# Substitutions in an antibody Fv against a GYD domain-containing protein

The target is a GYD domain-containing protein from Nitrososphaerota.

Target sequence: MIFISMIKFKKKTKDVVESGKEIMKNPPSGIKIVGTYWTLGKFDAVWIYEAPSEKDAMKLSVMASEVMRFQTMTAVSRDDVMKLLDY

Starting Fv, with heavy chain (HC) and light chain (LC) each numbered sequentially: VH: QVQLLESGGKLVKPGGSLRLSCAASGFTISDNSMIWIRQAPGKGLEWISYISGSLRINIYADSLMGRFTISRDNAKNSLYLQMNSLRTEDTAVYYCARIKILYVGPGIFYPIFEHWGQGTLVTVSS VL: DIVMTQSPLSLPVTPGEPASISCRSSQSLLAFNGNQDLEWYLQKPGQSPQLLIYLVSNRFSGVPDRFSGSGSGTDFTLKISRVEAEDAGVYYCMQDLESPETFGGGTKVEIK

Predicted structure:
Amino acid sequence: MIFISMIKFKKKTKDVVESGKEIMKNPPSGIKIVGTYWTLGKFDAVWIYEAPSEKDAMKLSVMASEVMRFQTMTAVSRDDVMKLLDY
Amino acid sequence: QVQLLESGGKLVKPGGSLRLSCAASGFTISDNSMIWIRQAPGKGLEWISYISGSLRINIYADSLMGRFTISRDNAKNSLYLQMNSLRTEDTAVYYCARIKILYVGPGIFYPIFEHWGQGTLVTVSS
Amino acid sequence: DIVMTQSPLSLPVTPGEPASISCRSSQSLLAFNGNQDLEWYLQKPGQSPQLLIYLVSNRFSGVPDRFSGSGSGTDFTLKISRVEAEDAGVYYCMQDLESPETFGGGTKVEIK
Repeated sequence: MIFISMIKFKKKTKDVVESGKEIMKNPPSGIKIVGTYWTLGKFDAVWIYEAPSEKDAMKLSVMASEVMRFQTMTAVSRDDVMKLLDY
Repeated sequence: QVQLLESGGKLVKPGGSLRLSCAASGFTISDNSMIWIRQAPGKGLEWISYISGSLRINIYADSLMGRFTISRDNAKNSLYLQMNSLRTEDTAVYYCARIKILYVGPGIFYPIFEHWGQGTLVTVSS
Repeated sequence: DIVMTQSPLSLPVTPGEPASISCRSSQSLLAFNGNQDLEWYLQKPGQSPQLLIYLVSNRFSGVPDRFSGSGSGTDFTLKISRVEAEDAGVYYCMQDLESPETFGGGTKVEIK
């Protein structure tokens, strides 16, 4: 399953960077990071990742909740939607 | 039962060094995020340092200017605060506390300072 | 840093009477997920602080229902419906919206 998290930082830039390095080095079990982006506007970052379930995906927000705020949604790839619609 | 016991507070001259200890019982310190908070005499509370249980990071208040180091010894189930270049404004009661992560909504987790030790007094004076 | 300002500084209260403590933040505590990261702590005489309220209005486990929190944006209130002798101490609000986490200056509740 694909998850997209909108992130707002709670900590200073230095600490967020170090936290991100640790997460990328040792992600929670079952989580595969697809992409991470620092953003302009309402949010500070967007993380895209795969996990087998919502419970597995939550491990990421639990791990990082002291450093970052997550707003997480599930997603389906464009290719999978096109298959569902028989295009 | 969860308990935290700080020790090591004493009178130290400006420029000195001191290491505070926080002995944990009733839980494994390595699995939990821990924090040091201080309270100057007659003043409010000030967050000073944090060590993550799930991440391998240490975070410090900018006001410390790199003078303090947080660490833990998993074999002794203890948290430490190494304080260097002490100043009179570092005079305070130092508390350690355990952070608990609460589930407060769909995919939303909220950290709180769940259990606090009794504090240990550090006095920095000539 | 977010500045937390409490009023009053001291609040003498007769047992059985209500008490109200104000906390104001220098900026909105509203996070993009709809939460407001405002906490209340009580430090009883000679004791360490203890959590009373988190996320503006949620009572922590074991906190009596005479304690209630409210507010929005920059203005927050802790109310005690009927003050008891054991409620004496210094009350602190704290923001956990962004680092550094900051506390208010405290409100000393004294039982008369």

All structures and outcomes described here were computed, and none was measured experimentally.

## 1. HC Pro111 and LC Asp96

Changing HC proline 111 to tyrosine and LC aspartate 96 to phenylalanine decreased predicted affinity, so the starting design remained the parent sequence. Pro111 had rested against target Glu66, and Asp96 had formed a salt bridge with target Lys10. The variant could not be placed reliably, though lost charge pairing and crowding by the rings were plausible causes.

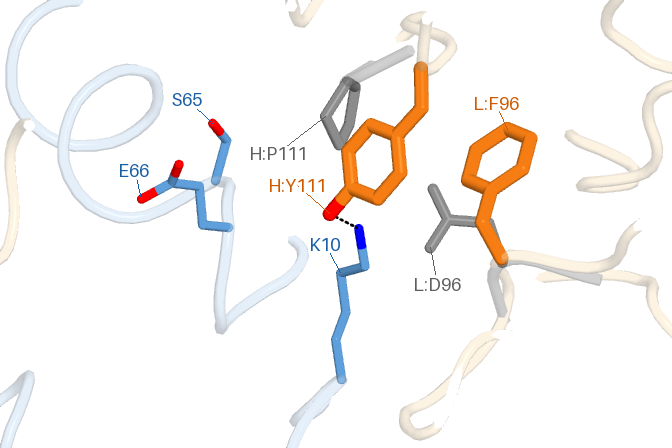
LC aspartate 96 to phenylalanine and HC proline 111 to tyrosine near target Lys10 and Glu66, with old side chains gray, new ones orange and target residues blue. These views use one predicted model apiece and draw its polar contacts as dashes; some don't hold up in repeat predictions, and the text doesn't count them.

## 2. HC Ile59, HC Gly107 and LC Ser99

HC isoleucine 59 to lysine, HC glycine 107 to alanine and LC serine 99 to phenylalanine together underperformed in silico and were dropped. Ile59 and Ser99 had both touched target Lys11, while Gly107 had grazed target Met58. The new lysine may have been repelled by Lys11, but no dependable structure emerged to show this.

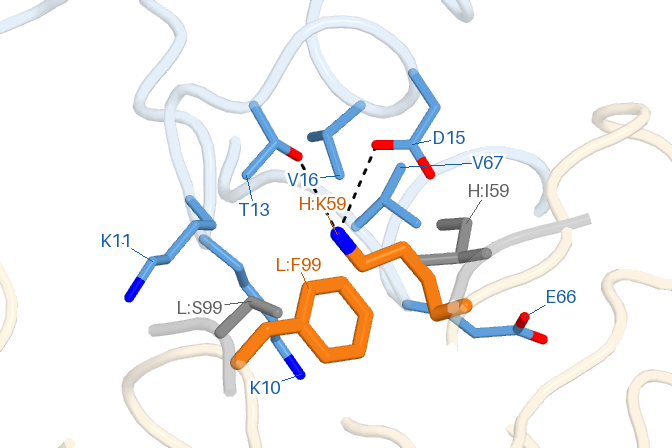
LC serine 99 to phenylalanine and HC isoleucine 59 to lysine, with target Lys10, Lys11 and Asp15.

## 3. HC Ile59, LC Phe32 and LC Asp96

Combining HC isoleucine 59 to asparagine, LC phenylalanine 32 to glutamate and LC aspartate 96 to glutamate was computed to be neutral, and the parent sequence stayed. Asn59 gave up packing on target Lys11 but hydrogen-bonded to target Asp15. Glu32 still lay against target Lys8 and Phe43, and Glu96 preserved the salt bridge to target Lys10. Gains and losses may have cancelled.

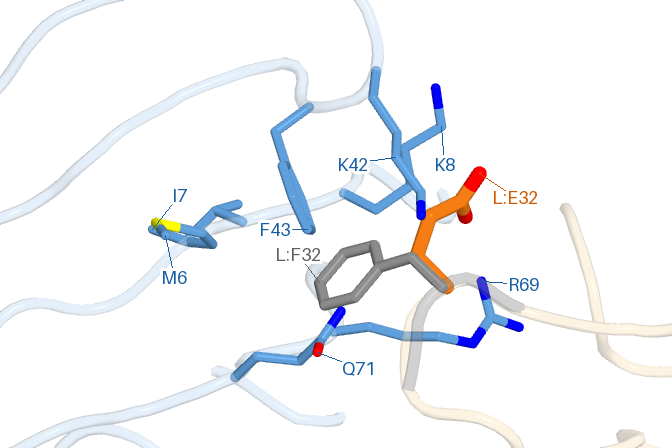
LC phenylalanine 32 to glutamate, with target Lys8, Phe43, Arg69 and Gln71.

## 4. HC Ile57 and LC Asp37

HC isoleucine 57 to leucine with LC aspartate 37 to lysine was predicted to impair binding severely and was discarded. Ile57 had contacted target Glu18 and Ser19, and Asp37 had paired with target Arg69. The new binding geometry was uncertain, but reversing a charge beside arginine seemed more disruptive than exchanging two hydrophobic isomers.

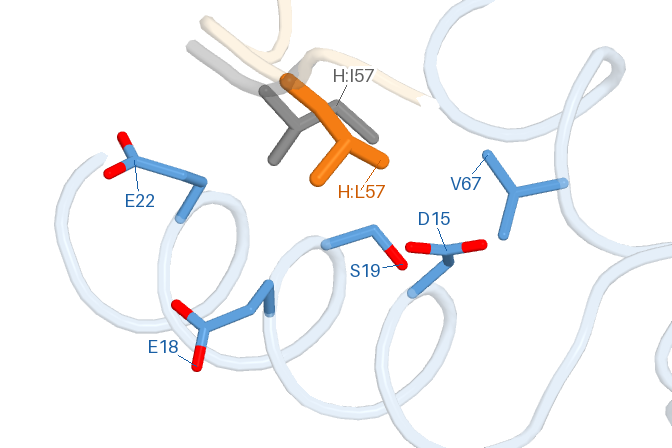
HC isoleucine 57 to leucine, with target Asp15, Glu18 and Ser19.

## 5. HC Gly107 and LC Asp96

With HC glycine 107 to methionine and LC aspartate 96 to asparagine, predicted affinity increased, and this variant became the parent sequence. In CDR-H3, where glycine had hardly reached the target, methionine lay against target Ala57, Met58 and Thr72, plausibly burying nonpolar surface. Asn96 replaced the salt bridge to target Lys10 with hydrogen bonds, while LC Glu101 picked up a salt bridge to that lysine.

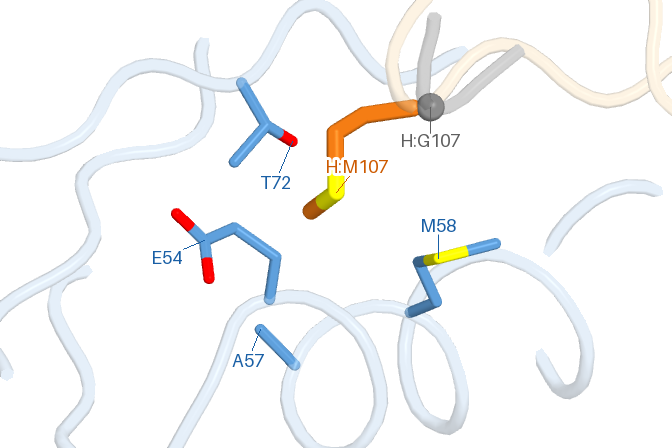
HC glycine 107 to methionine, with target Ala57, Met58 and Thr72.

## 6. HC Arg56 and LC Leu97

HC arginine 56 to lysine and LC leucine 97 to phenylalanine were jointly computed to be favorable, and both were carried forward. Lys56 formed a salt bridge with target Glu22, which arginine had only brushed in the parent sequence. Phe97 kept the backbone hydrogen bond to target Arg69 and added packing against it, as suits an aromatic ring beside arginine. Either could have supplied the gain.

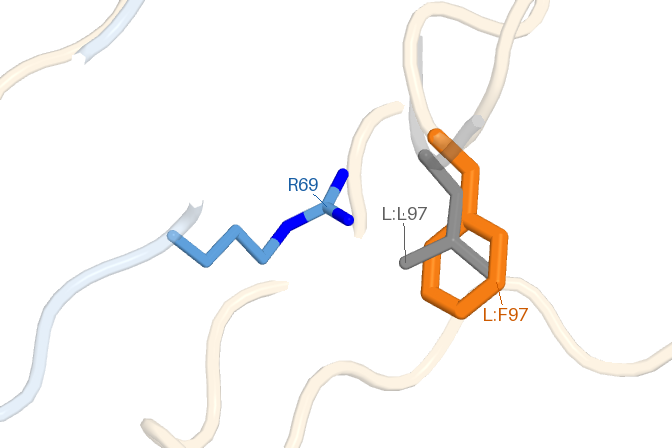
LC leucine 97 to phenylalanine, with target Arg69.

## 7. HC Leu55 and LC Phe97

The predicted effect of HC leucine 55 to threonine with LC phenylalanine 97 to glycine was strongly negative, and neither was kept. Leu55 had covered target Ser19, Ile23, Met63 and Val67, a largely hydrophobic patch, whereas threonine touched only target Glu22. Gly97 lost both packing and the backbone hydrogen bond at target Arg69. Both smaller residues probably left useful surface uncovered.

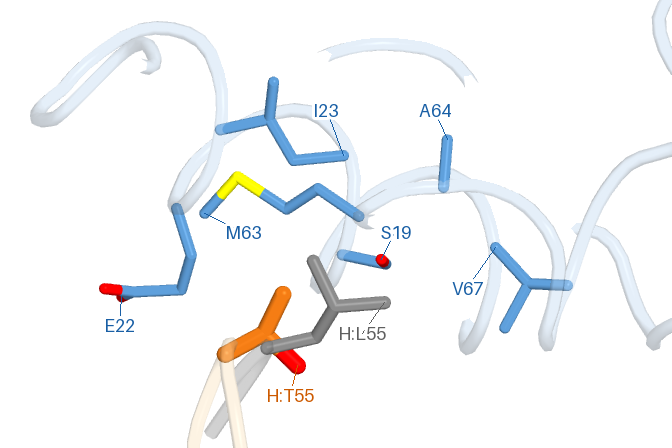
HC leucine 55 to threonine, with target Ser19, Glu22, Ile23, Met63 and Val67.

## 8. HC Ile99, LC Asn33 and LC Phe97

A variant carrying HC isoleucine 99 to valine, LC asparagine 33 to histidine and LC phenylalanine 97 to valine underperformed in silico and was set aside. Val99 still touched target Glu66, and His33 was as peripheral as asparagine had been. The clearest loss was at Val97, which no longer held target Arg69, although its contribution was not isolated.

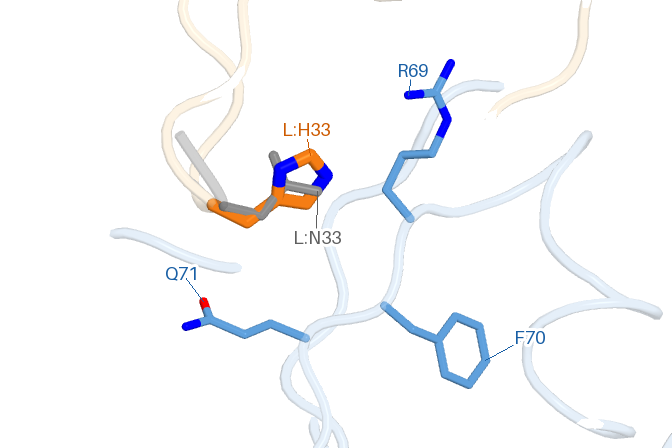
LC asparagine 33 to histidine, with target Arg69, Phe70 and Gln71.

## 9. HC Lys56 and HC Pro111

Substituting HC lysine 56 to tyrosine and HC proline 111 to lysine sharply decreased predicted affinity, so the parent sequence stood. No trustworthy complex was obtained. Tyrosine could not have preserved the salt bridge to target Glu22. Lysine might seem a good partner for target Glu66, but the proline there may have been shaping CDR-H3 or fitting a tight space.

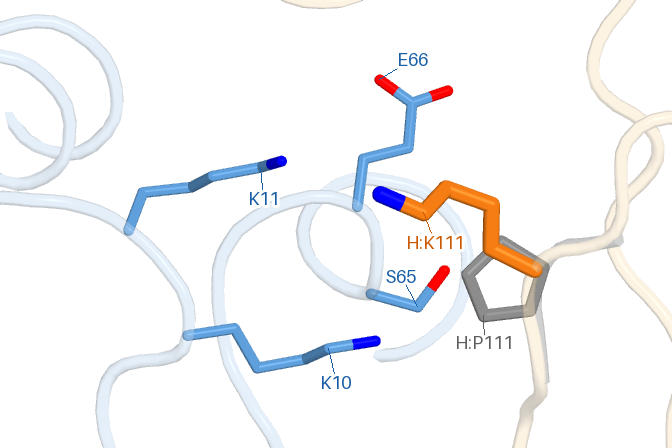
HC proline 111 to lysine, with target Lys10, Lys11 and Glu66.

## 10. HC Ile29 and LC Asn33

HC isoleucine 29 to phenylalanine plus LC asparagine 33 to aspartate was predicted to improve binding and became the parent sequence. Neither residue at HC position 29 made lasting target contact. Asp33 turned a marginal CDR-L1 position into a salt bridge with target Arg69, and LC Asp37 gained one with target Lys10. Better charge complementarity probably outweighed the loss of backbone hydrogen bonds to Arg69.

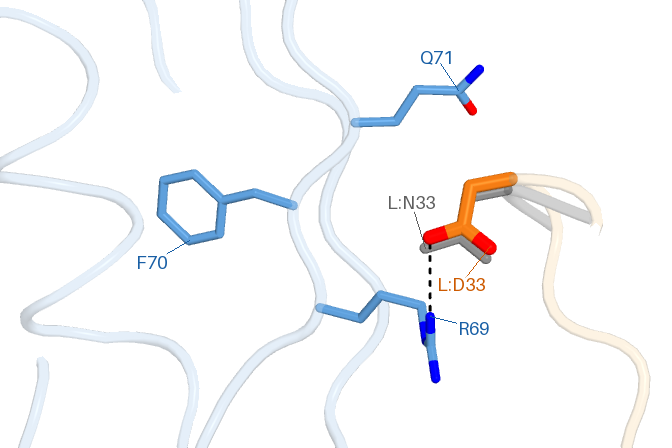
LC asparagine 33 to aspartate, with target Arg69, Phe70 and Gln71.

## 11. HC Ile59 and LC Glu101

HC isoleucine 59 to asparagine with LC glutamate 101 to tyrosine was computed to be highly unfavorable and was rejected. Asn59 again traded packing for a hydrogen bond to target Asp15, while Tyr101 lost the salt bridge to target Lys11. Variant 3 had tolerated Asn59, which cast suspicion on the tyrosine. However, that variant had also lost the bridge, so poor accommodation of the ring may have mattered too.

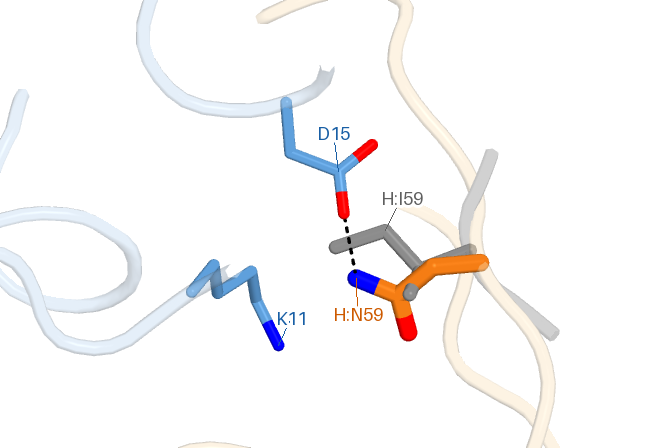
HC isoleucine 59 to asparagine, with target Lys11 and Asp15.

## 12. HC Ile99 and LC Asp33

Predicted affinity decreased steeply with HC isoleucine 99 to tryptophan and LC aspartate 33 to glutamate, and the parent sequence was retained. Trp99 still touched target Glu66, and Glu33 still formed a salt bridge with target Arg69. The contacts did not explain the result, though strain from the bulky tryptophan was possible.

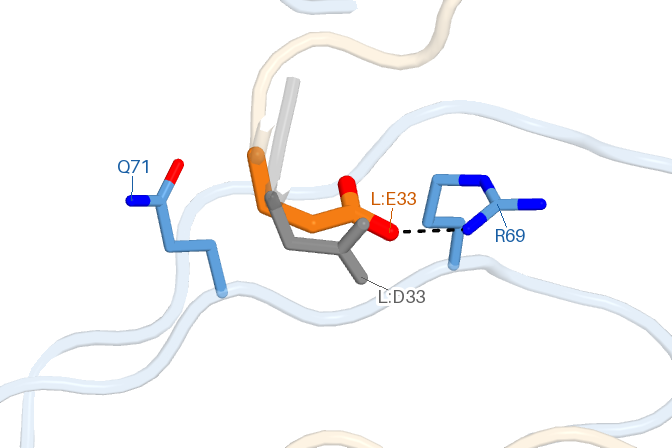
LC aspartate 33 to glutamate, with target Arg69 and Gln71.

## 13. HC Ile59, HC Ile101 and LC Ala31

Together, HC isoleucine 59 to tyrosine, HC isoleucine 101 to valine and LC alanine 31 to tyrosine had a large negative predicted effect and were dropped. Tyr59 kept contact with target Lys11 and Asp15, and Tyr31 added target Lys8. Val101, however, largely withdrew from target Glu66, and HC Lys56 lost its salt bridge. These changes only partly accounted for so large a decline.

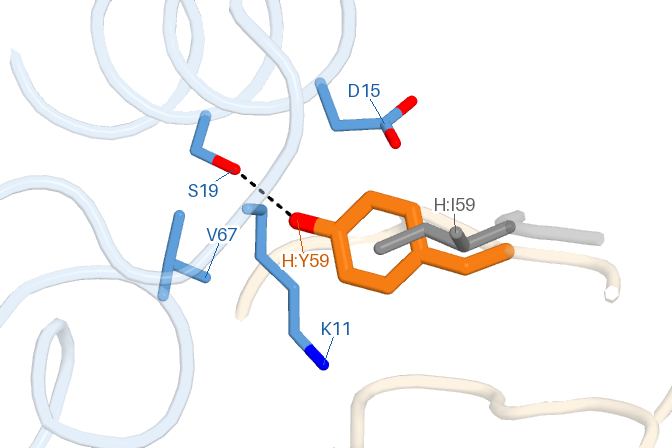
HC isoleucine 59 to tyrosine, with target Lys11 and Asp15.

## 14. HC Leu55 and HC Phe109

HC leucine 55 to asparagine with HC phenylalanine 109 to tyrosine underperformed badly in silico and was discarded. Asn55 left the patch around target Ile23 and Met63, and Tyr109 kept target Met58 but lost Ser61 and Val62. HC Ser33 and Tyr50 also lost their hydrogen bonds to target Glu66. Adding polar groups at these hydrophobic contacts may have shifted the whole interface.

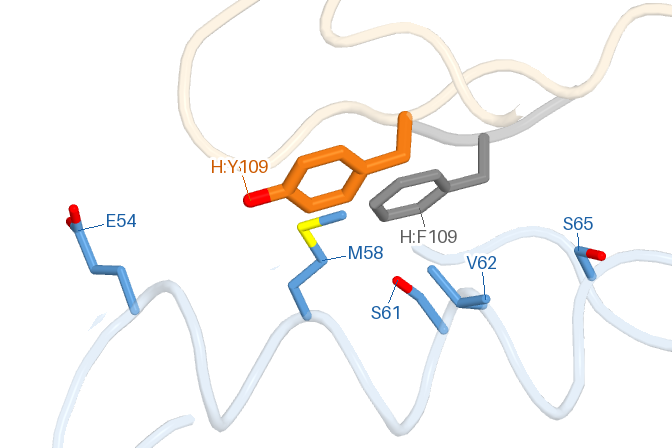
HC phenylalanine 109 to tyrosine, with target Met58, Ser61 and Val62.

## 15. HC Ile57, HC Tyr103 and LC Ala31

The predicted effect of HC isoleucine 57 to leucine, HC tyrosine 103 to glutamine and LC alanine 31 to glutamate was positive, giving a new parent sequence. Glu31 kept contact with target Arg69 and added a salt bridge to target Lys10, a likely benefit. Leu57 shifted toward target Asp15, while Gln103 mostly released target Met58 and HC Lys56 lost its salt bridge. Tolerance of Leu57 here further implicated LC Lys37 in variant 4.

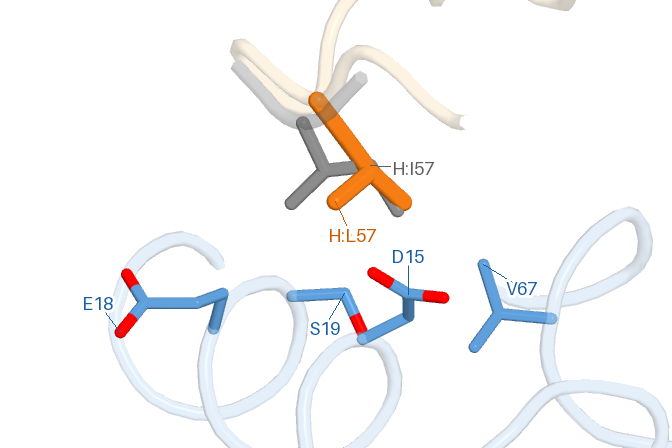
HC isoleucine 57 to leucine, with target Asp15, Glu18 and Ser19.

## 16. HC Ser54 and HC Val104

HC serine 54 to asparagine and HC valine 104 to isoleucine left predicted affinity essentially unchanged and were not adopted. Asn54, like serine, only skimmed target Glu22 and Met63. Ile104 just reached target Arg69, where valine had made no lasting contact. Both positions seemed too peripheral for such modest substitutions to matter.

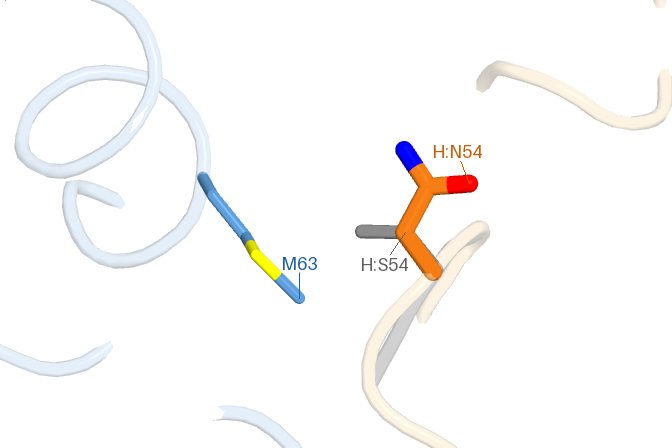
HC serine 54 to asparagine, with target Met63.

## 17. LC Asp33 and LC Phe97

LC aspartate 33 to asparagine with LC phenylalanine 97 to tryptophan was predicted to impair binding, so the parent sequence stayed. Asn33 gave up the salt bridge to target Arg69, and Trp97 lost the backbone hydrogen bond that Phe97 had been making to target Lys10. LC Glu31 paired with Arg69 instead, apparently without fully compensating.

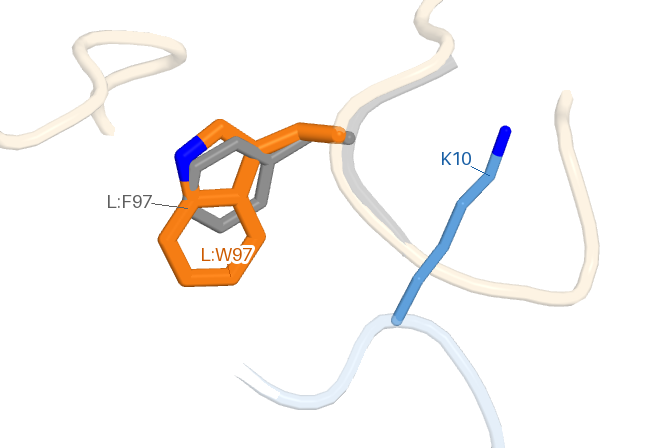
LC phenylalanine 97 to tryptophan, with target Lys10.

## 18. HC Ile101, HC Ile108 and LC Ser99

HC isoleucine 101 to leucine, HC isoleucine 108 to methionine and LC serine 99 to glycine together outperformed the parent sequence in silico and were kept. Leu101 moved from target Glu66 to Val62, a better chemical match for a hydrophobic side chain, while Met108 remained marginal. Gly99 lost packing on target Lys11 but kept the backbone hydrogen bond to target Lys10. HC Met107 also gained a backbone hydrogen bond to target Ser61, suggesting that CDR-H3 had settled more snugly.

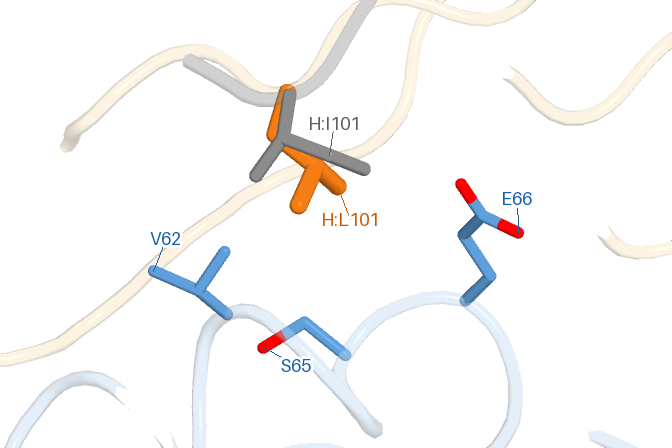
HC isoleucine 101 to leucine, with target Val62, Ser65 and Glu66.

## The final design and what the predictions favored

Variant 18 was the best overall, with a confidently modelled interface and a large predicted improvement over the start. It combined the substitutions from variants 5, 6, 10, 15 and 18.

Final sequence: VH: QVQLLESGGKLVKPGGSLRLSCAASGFTFSDNSMIWIRQAPGKGLEWISYISGSLKLNIYADSLMGRFTISRDNAKNSLYLQMNSLRTEDTAVYYCARIKLLQVGPMMFYPIFEHWGQGTLVTVSS VL: DIVMTQSPLSLPVTPGEPASISCRSSQSLLEFDGNQDLEWYLQKPGQSPQLLIYLVSNRFSGVPDRFSGSGSGTDFTLKISRVEAEDAGVYYCMQNFEGPETFGGGTKVEIK

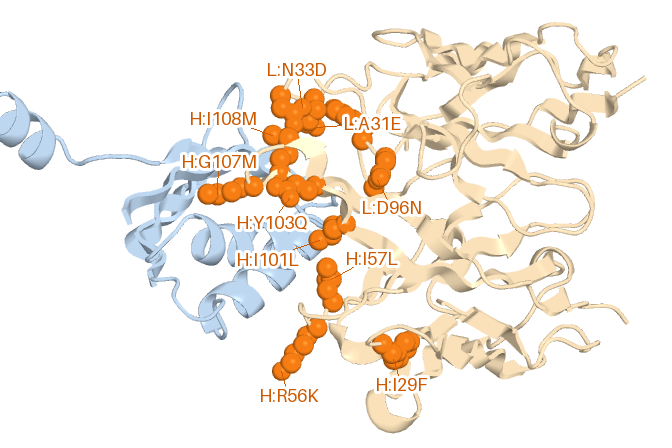
The final complex, with the target pale blue, the binder pale orange and side chains that differ from the start shown as orange spheres.

Because substitutions were always tested in combination, the preferences at individual positions remain inferences. Against target Lys10, Lys11 and Arg69, the predictions favored acidic side chains: LC Glu31, Asp33, Asp37 and Glu101. LC Phe32 packed beside them on target Lys8 and Phe43, though a variant with glutamate there broke even. Phenylalanine was preferred at LC position 97, while the backbone bond at LC position 99 needed no side chain.

On the target's helices, the predictions favored hydrophobic residues: HC Leu55 against target Ile23 and Met63, and HC Leu101, Met107 and Phe109 across the surface around target Met58 and Val62. Target Glu66 took hydrogen bonds from HC Ser33 and Tyr50, with HC Ile99 and Pro111 packed alongside.

The predictions argued against a positive charge at LC position 37, loss of the acid at LC positions 33 or 101, and small polar residues at HC position 55. They also disfavored variants that replaced HC Pro111 or put large aromatic rings at HC positions 59 and 99.